# Mutating a helical minibinder against GrpE

Target, protein GrpE: MSKAKNGPANGAVKPAETLAEGGAEAAQTGQEPAPDYLDQLLRLKAEFENFRKRVDREKPEFFKLGKVEVLAKLLPLYDLMQRAHHEVQSAHNDTPLAKGMEGIFKEFEKLFKEEGVVVMEPAGKPFDALRHEVFGTVDRDDCEEGCVVDVLQNGFLLQDRVLRTAKVRIARKPKKEDGPGVAGPEVKI

Starting binder, 65 residues: SITKVLLIAKIIVVIIIKITIKMFSKIVEKTKSKKTKKKLEEILKEAYQLLRKKEKEVRELKKQL

The two are predicted to dock like this:
């Protein structure tokens, strides 16, 4: 008689404090606003740290992989938050929600820095095919050909590993009109 | 397993994006400047697109398990 019937209730990871007093404390409030999202984010941060500690104990190589996956996949959100933070600062929005957003963005920045994530600063430097991706050229005569002119999308490093290439435009020297026999940028006729 | 670790990481990403969108939506709603509000609405739209993309990645990875 086969019996290795797996319980379908596996995989539920509970922090375990089954007798935590949180419920008793909530019973005294007569005001029931929805919990703010800053509180939800702080809870998620704590749960993530607990998961991180378990993975570190069991499989260091799995922790490294999970870390890279989370950090790399959060880069587009980081870009959106950075843009939103800039717009809120430009509008001088001092509401408690705007301050909460700034706090969360600051925690993202701190987390990335502590994990060793660095934003690339390629503007004004030579193009680097390992770290940069060309998305266009700009005709310039005031800088070296092949130097990065501007950044269309930020690139990120984790230590010496590229999490995401920077999308850049590079300088190209304008074509000179040196003589009638030289083929121009476009041929007419 | 390695696939389980990746799945949990992707779920965490989805949750973080959801919470961020919820907070960001309230900031947009309370923004008075029409110019700033339009720019923030565009960013919010991109954030929803990002959420849908990440939710799809979670669903696809779950099917491999």
């Amino acid at each position: 008689m086969s019996k290795a019937k797996n319980g379908p209730a596996n995989g539920a990871v509970k922090p375990a404090e089954t007798l935590a007093e949180g419920g008793a404390e909530a019973a005294q409030t007569g005001q029931e606003p929805a919990p703010d999202y800053l509180d939800q984010l702080l809870r998620l941060k704590a749960e993530f740290e607990n998961f991180r500690k378990r993975v570190d104990r069991e499989k260091p190589e799995f922790f490294k992989l999970g870390k890279v996956e989370v950090l790399a996949k959060l880069l587009p959100l980081y870009d959106l938050m950075q843009r939103a933070h800039h717009e809120v600062q430009s509008a001088h929005n001092d509401t408690p929600l705007a301050k909460g957003m700034e706090g969360i963005f600051k925690e993202f920045e701190k987390l990335f820095k502590e994990e060793g994530v660095v934003v690339m600063e390629p503007a004004g430097k030579p193009f680097d095919a390992l770290r940069h991706e060309v998305f266009g050229t700009v005709d310039r005569d005031d800088c070296e050909e092949g130097c990065v002119v501007d950044v269309l999308q930020n690139g990120f490093l984790l230590q010496d590993r590229v999490l995401r290439t920077a999308k850049v435009r590079i300088a190209r020297k304008p074509k000179k009109e040196d003589g009638p026999g030289v083929a121009g940028p476009e041929v007419k006729i | 397993s390695i696939t389980k670790v990746l799945l949990i990481a992707k779920i965490i990403v989805v949750i973080i994006i959801k919470i961020t969108i919820k907070m960001f939506s309230k900031i947009v709603e309370k923004t008075k400047s029409k110019k700033t509000k339009k720019k923030l609405e565009e960013i919010l739209k991109e954030a929803y697109q990002l959420l849908r993309k990440k939710e799809k990645e979670v669903r696809e990875l779950k099917k491999q398990l």

The site on GrpE is helical and largely hydrophobic, lined by target residues such as L44, F48, F62, L77, L80 and M101, with the charged E69, K73 and R83 among them. The binder meets it with two helices. Helix 1 makes most of the contacts, while helix 2 runs along the target from K73 to A91.

All structures and binding effects described here come from computation, and none has been measured at the bench. Each design is compared with its parent, the best design up to that point.

## Design 1: K10T/K26V

Problem: What happens when two lysines in binder helix 1 become threonine and valine?

Solution: Predicted affinity rises, and this design becomes the parent. Binder K10 forms a salt bridge with target E69 but also sits near the like charge of target K73, which T10 only grazes. Binder K26 rests against target Y37, whereas V26 has no lasting partner. Elsewhere, binder V5 gains target L65 and binder I12 gains target V70, while helix 2 loses some packing. Relief of charge repulsion may contribute, but the effects of the two mutations cannot be separated.

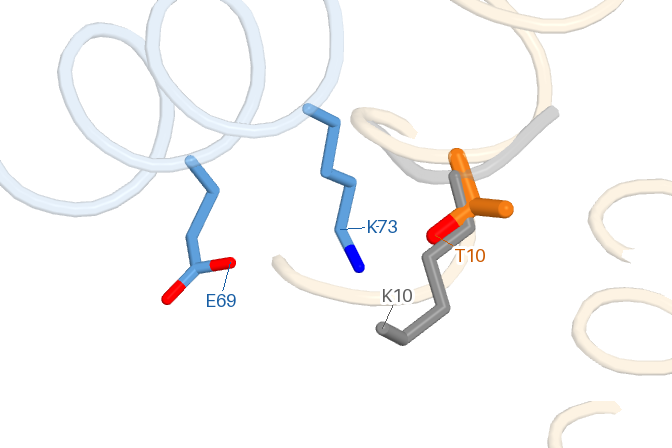
K10T beside target E69 and K73, with the old side chain in gray, the new one in orange and target residues in blue. Each close-up shows one of several predicted models, with close polar atoms joined by dashes; the description keeps to bonds found in a majority of the models.

## Design 2: V5F/A47L

Problem: How does the binder fare with a larger hydrophobic residue in each helix?

Solution: It is predicted to bind worse, so the parent stays. Binder V5 fits against target F62 and L65, and binder A47 just reaches target L80. The variant cannot be placed reliably on the target, leaving its contacts unknown. Crowding at either position is a possible cause.

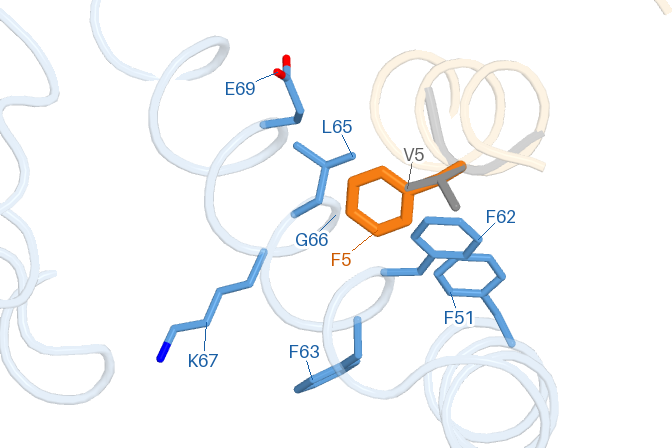
V5F laid onto the parent's pose, among target residues including F62, L65 and G66.

## Design 3: T36E

Problem: What does glutamate do in place of threonine 36 in binder helix 2?

Solution: Predicted affinity falls sharply, and T36 is kept. In the parent it lies against target A91. No dependable pose emerges for the variant, but a longer, charged side chain plausibly suits this small nonpolar neighbor poorly, and nearby target E87 could repel it.

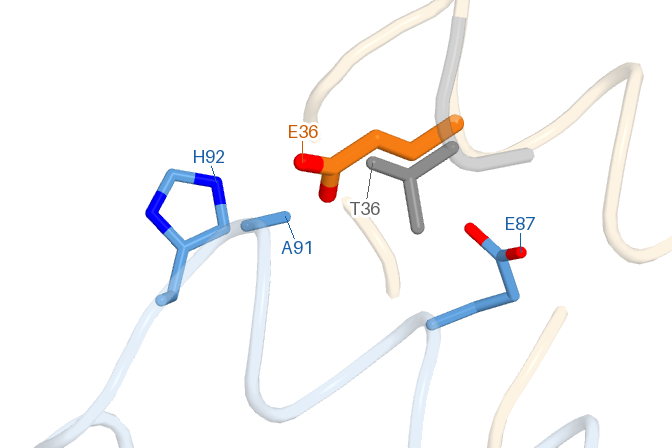
T36E overlaid on the parent's pose, with target E87, A91 and H92.

## Design 4: E57K

Problem: What follows from reversing the charge at position 57 of binder helix 2?

Solution: The reversal is computed to be strongly unfavorable and is not carried forward. Binder E57 makes a salt bridge with target K73. The variant's placement is uncertain, but lysine would presumably turn that attraction into repulsion between positive charges.

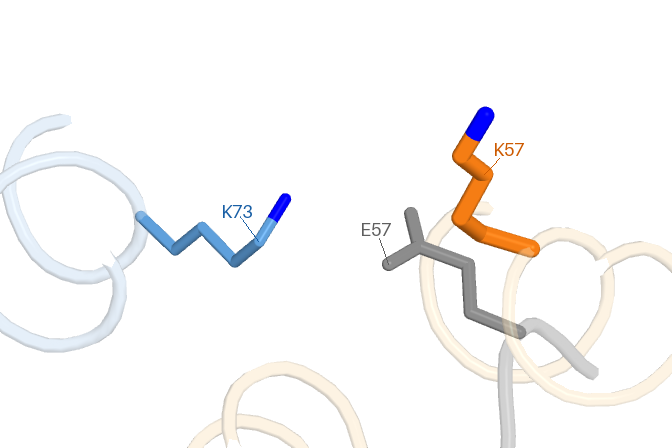
E57K beside target K73.

## Design 5: A9M/I12L

Problem: How do methionine at 9 and leucine at 12, about a turn apart in binder helix 1, compare with the parent's residues?

Solution: The pair underperforms in silico and is dropped. Binder A9 lightly brushes target G66, E69 and V70, and binder I12 leans on target V70. Methionine may need more room than is available, or leucine's different branching may fit less well. Without a reliable pose or single mutations, neither can be blamed alone.

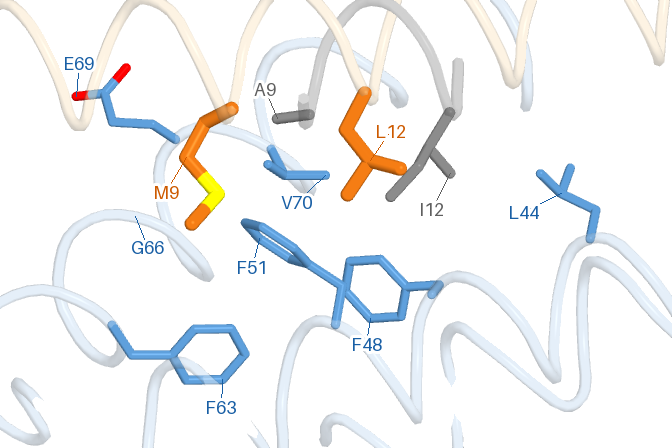
A9M/I12L among target residues including F48, G66, E69 and V70.

## Design 6: T20D

Problem: What is the effect of replacing threonine 20 in binder helix 1 with aspartate?

Solution: The mutation is expected to reduce affinity greatly, so T20 stays. It nestles against target L77 and M81, both hydrophobic. The variant has no trustworthy pose, but the likely difficulty is chemical: aspartate lacks threonine's methyl group, and pulling its charge out of water is costly without a polar partner.

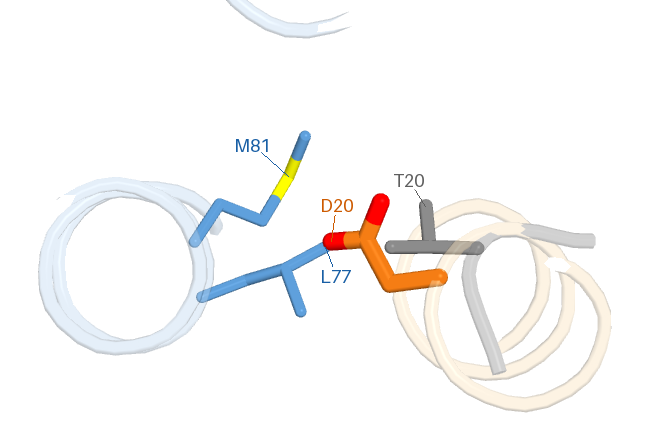
T20D placed on the parent's pose, next to target L77 and M81.

## Design 7: I43M

Problem: Does exchanging isoleucine 43 in binder helix 2 for methionine matter?

Solution: Yes, predicted affinity falls, and the parent is retained. Binder I43 sits among target L80, R83 and A84, while the position of M43 cannot be established. Both side chains are hydrophobic, which suggests that isoleucine's compact, branched shape fits better than a flexible chain.

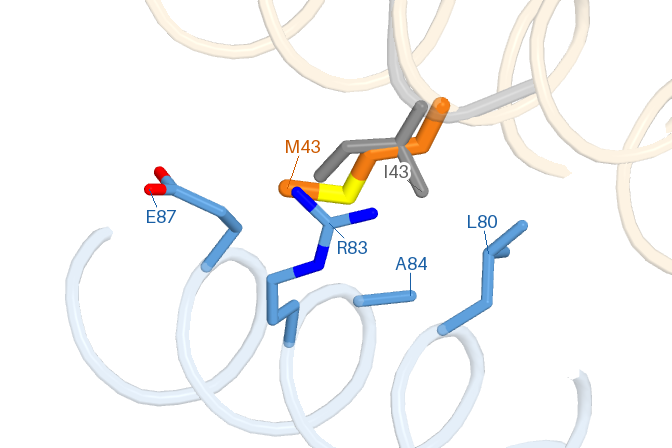
I43M with target L80, R83, A84 and E87.

## Design 8: F24A

Problem: How does the binder respond when phenylalanine 24 in helix 1 becomes alanine?

Solution: It is predicted to bind far worse, and F24 is kept. The parent's ring lies against target A84 and M101. No convincing pose is found for the variant, but alanine's methyl group probably leaves much of that hydrophobic space empty.

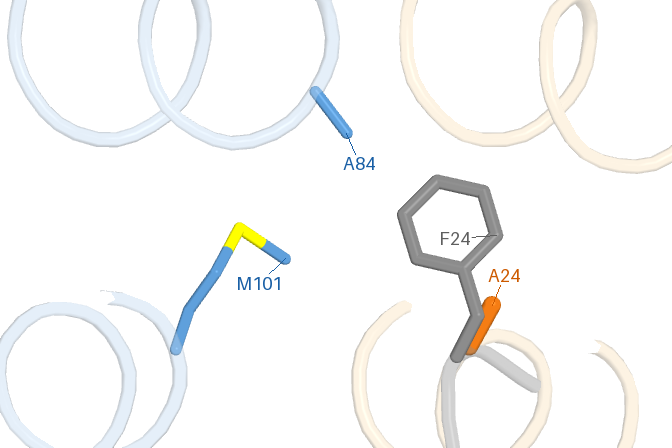
F24A superimposed on the parent's pose, with target A84 and M101.

## Design 9: L6K

Problem: What happens when leucine 6, early in binder helix 1, becomes lysine?

Solution: Predicted affinity rises markedly, and L6K joins K10T/K26V in the new parent. Both leucine and lysine lie against target E69. Lysine's positive charge plausibly suits this acidic neighbor better, although no salt bridge appears in the model. Farther along, binder F24 gains target L80 and M81 while losing target M101. The local contacts alone do not explain the size of the gain.

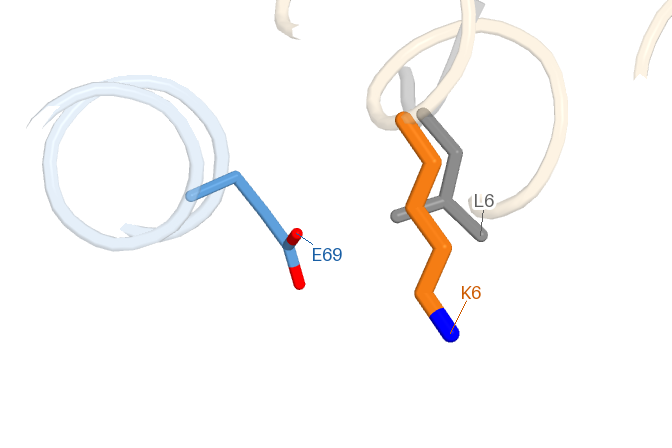
L6K next to target E69.

## Design 10: E57W

Problem: How does tryptophan compare with glutamate at binder position 57?

Solution: It underperforms in silico by a wide margin, so E57 remains. The salt bridge to target K73 gives way to a glancing contact, and binder F24 loses target L80. Since both lysine and tryptophan fare much worse here, the negative charge is probably what this position needs.

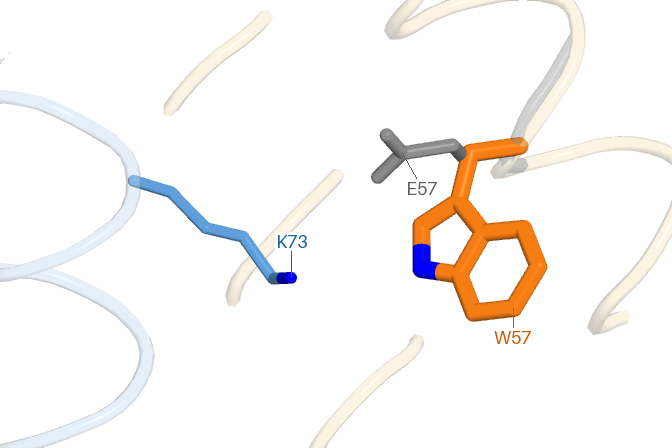
E57W near target K73, with the parent laid onto the new pose.

## Design 11: I43L

Problem: What changes when binder isoleucine 43 becomes its isomer, leucine?

Solution: Predicted affinity falls steeply, and I43 stays. Leucine still meets target R83 and A84 but loses isoleucine's contact with target L80. Together with I43M, this suggests that the location of the side chain's branch matters, and that similar size and hydrophobicity are not enough.

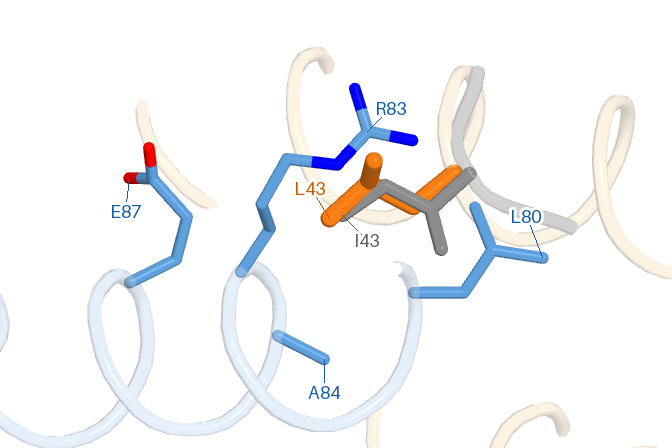
I43L among target L80, R83, A84 and E87.

## Design 12: V5W

Problem: What does tryptophan do in place of valine 5 in binder helix 1?

Solution: It is computed to be unfavorable and is set aside. Binder V5 touches target F62 and L65, whereas W5 touches target L65 and G66. Binder I2 also loses target L65, so the large ring may disturb the fit at this end of the helix. V5F/A47L is consistent with that reading, though it includes a second mutation.

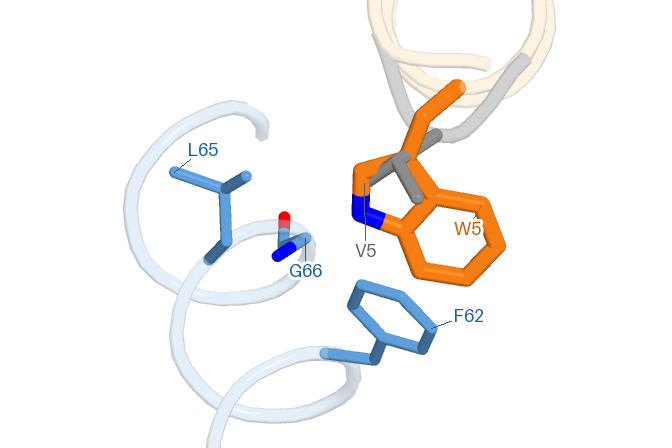
V5W with target F62, L65 and G66.

## Design 13: M23R

Problem: How does the binder fare when methionine 23 in helix 1 becomes arginine?

Solution: M23R is expected to enhance affinity, and this design becomes the parent. Arginine preserves methionine's contact with target I104 and adds a salt bridge to target E107. The pose shifts: binder I16 and T20 gain target F108, and binder F24 regains target M101 while losing target L80. Arginine seems suited to this boundary, with a hydrocarbon stem for the nonpolar neighbor and a charged tip for the acidic one.

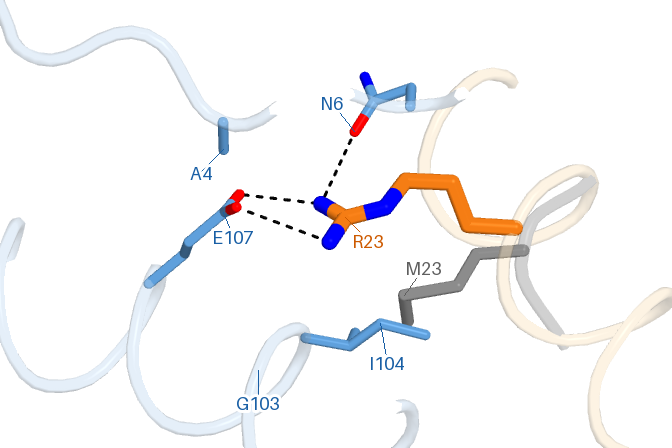
M23R with target residues including I104 and E107, the parent overlaid on the new pose.

## Design 14: K22V

Problem: Does replacing lysine 22 in binder helix 1 with valine matter?

Solution: Predicted affinity is about the same, and the parent keeps K22. Either side chain rests against target Y37. This contact apparently needs only some hydrocarbon surface, which both residues supply.

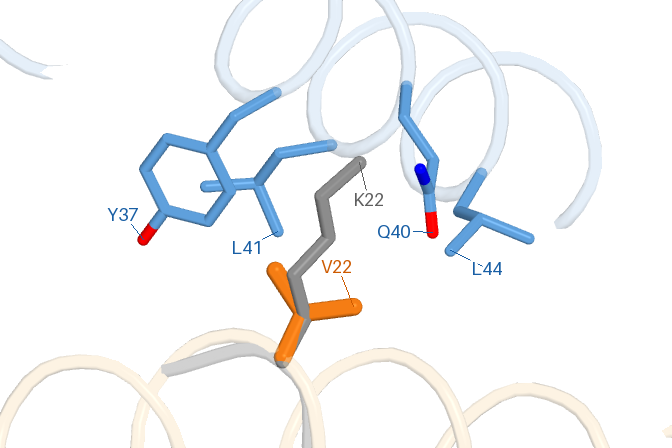
K22V near target Y37, Q40, L41 and L44, with the parent placed on the new pose.

## Design 15: R23T

Problem: What is the effect of exchanging binder arginine 23 for threonine?

Solution: The design is predicted to bind much worse, so R23 is retained. Threonine touches target Y37 and hydrogen bonds to target Q40, but gives up the contact with target I104 and the salt bridge to target E107. The pose shifts, separating binder I12 from target L44 and binder I16 and T20 from target F108. Methionine and arginine both reach target I104, so threonine may simply be too short.

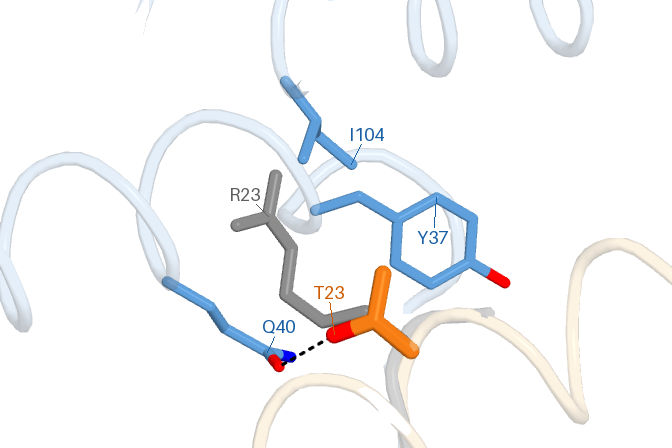
R23T with target Y37, Q40 and I104, the parent superimposed on the new pose.

## Design 16: I43K/E46W

Problem: What happens when binder helix 2 takes lysine at 43 and tryptophan at 46?

Solution: The pair is computed to be highly unfavorable, and the parent stands. Binder I43 contacts target L80, R83 and A84, while binder E46 lies against target L80 and forms a salt bridge with target R83. The variant's binding geometry is unresolved. Lysine could repel target R83, and tryptophan cannot keep the salt bridge, but the share of each is unknown.

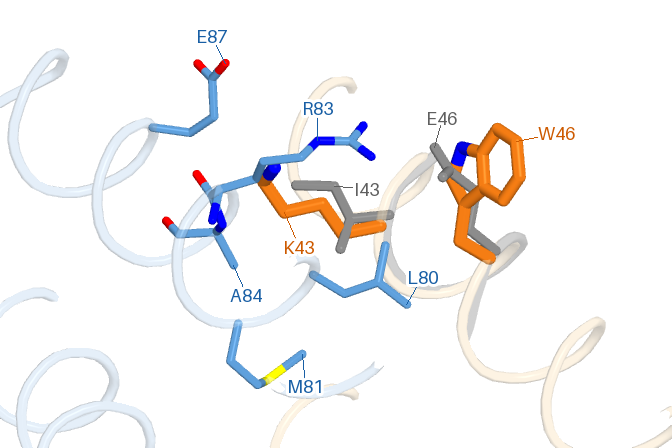
I43K/E46W laid onto the parent's pose, among target residues including L80, R83 and A84.

## The best design: L6K/K10T/M23R/K26V

Design 13 ranks highest overall. It is predicted to bind far better than the starting binder, and its interface is modelled with confidence.

Final sequence: SITKVKLIATIIVVIIIKITIKRFSVIVEKTKSKKTKKKLEEILKEAYQLLRKKEKEVRELKKQL

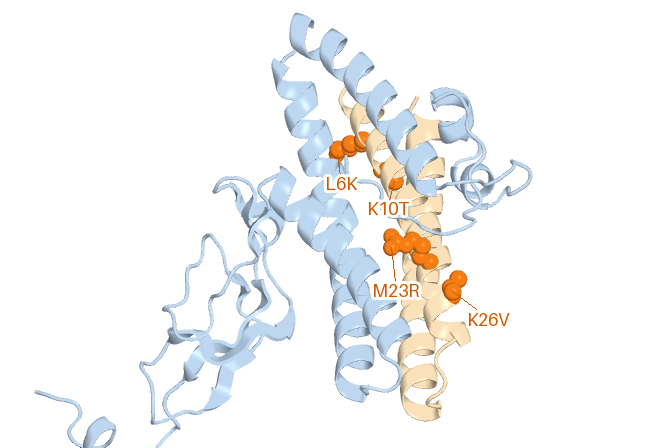
The whole final complex, with the target in pale blue, the binder in pale orange and side chains that differ from the start as orange spheres.

## What GrpE wants from a binder

The predictions favor a mostly hydrophobic face on binder helix 1. In the final model, binder I8, I12, V13, I16 and I27 help cover the target from L44 and F48 across to L97 and F108. Among the tested positions, the preferences are a compact V5 against target F62 and L65, an uncharged T20 against target L77 and M81, and a large F24 against target M81, A84 and M101. On helix 2, they are T36 beside target A91 and the particular shape of I43 against target L80, R83 and A84.

The predictions also favor charges that complement their neighbors: binder K6 near target E69, a long, positive R23 reaching target I104 and E107, and a negative E57 paired with target K73. Binder E46 pairs with target R83, though it is never tested alone, and binder T10 and V26 are supported only as a pair. Binder position 22 accepts either lysine or valine.

The computed results argue against tryptophan at binder position 5, aspartate at 20, glutamate at 36, short side chains at 23 or 24, and loss of the negative charge at 57. At position 43, even conservative replacements are expected to reduce affinity.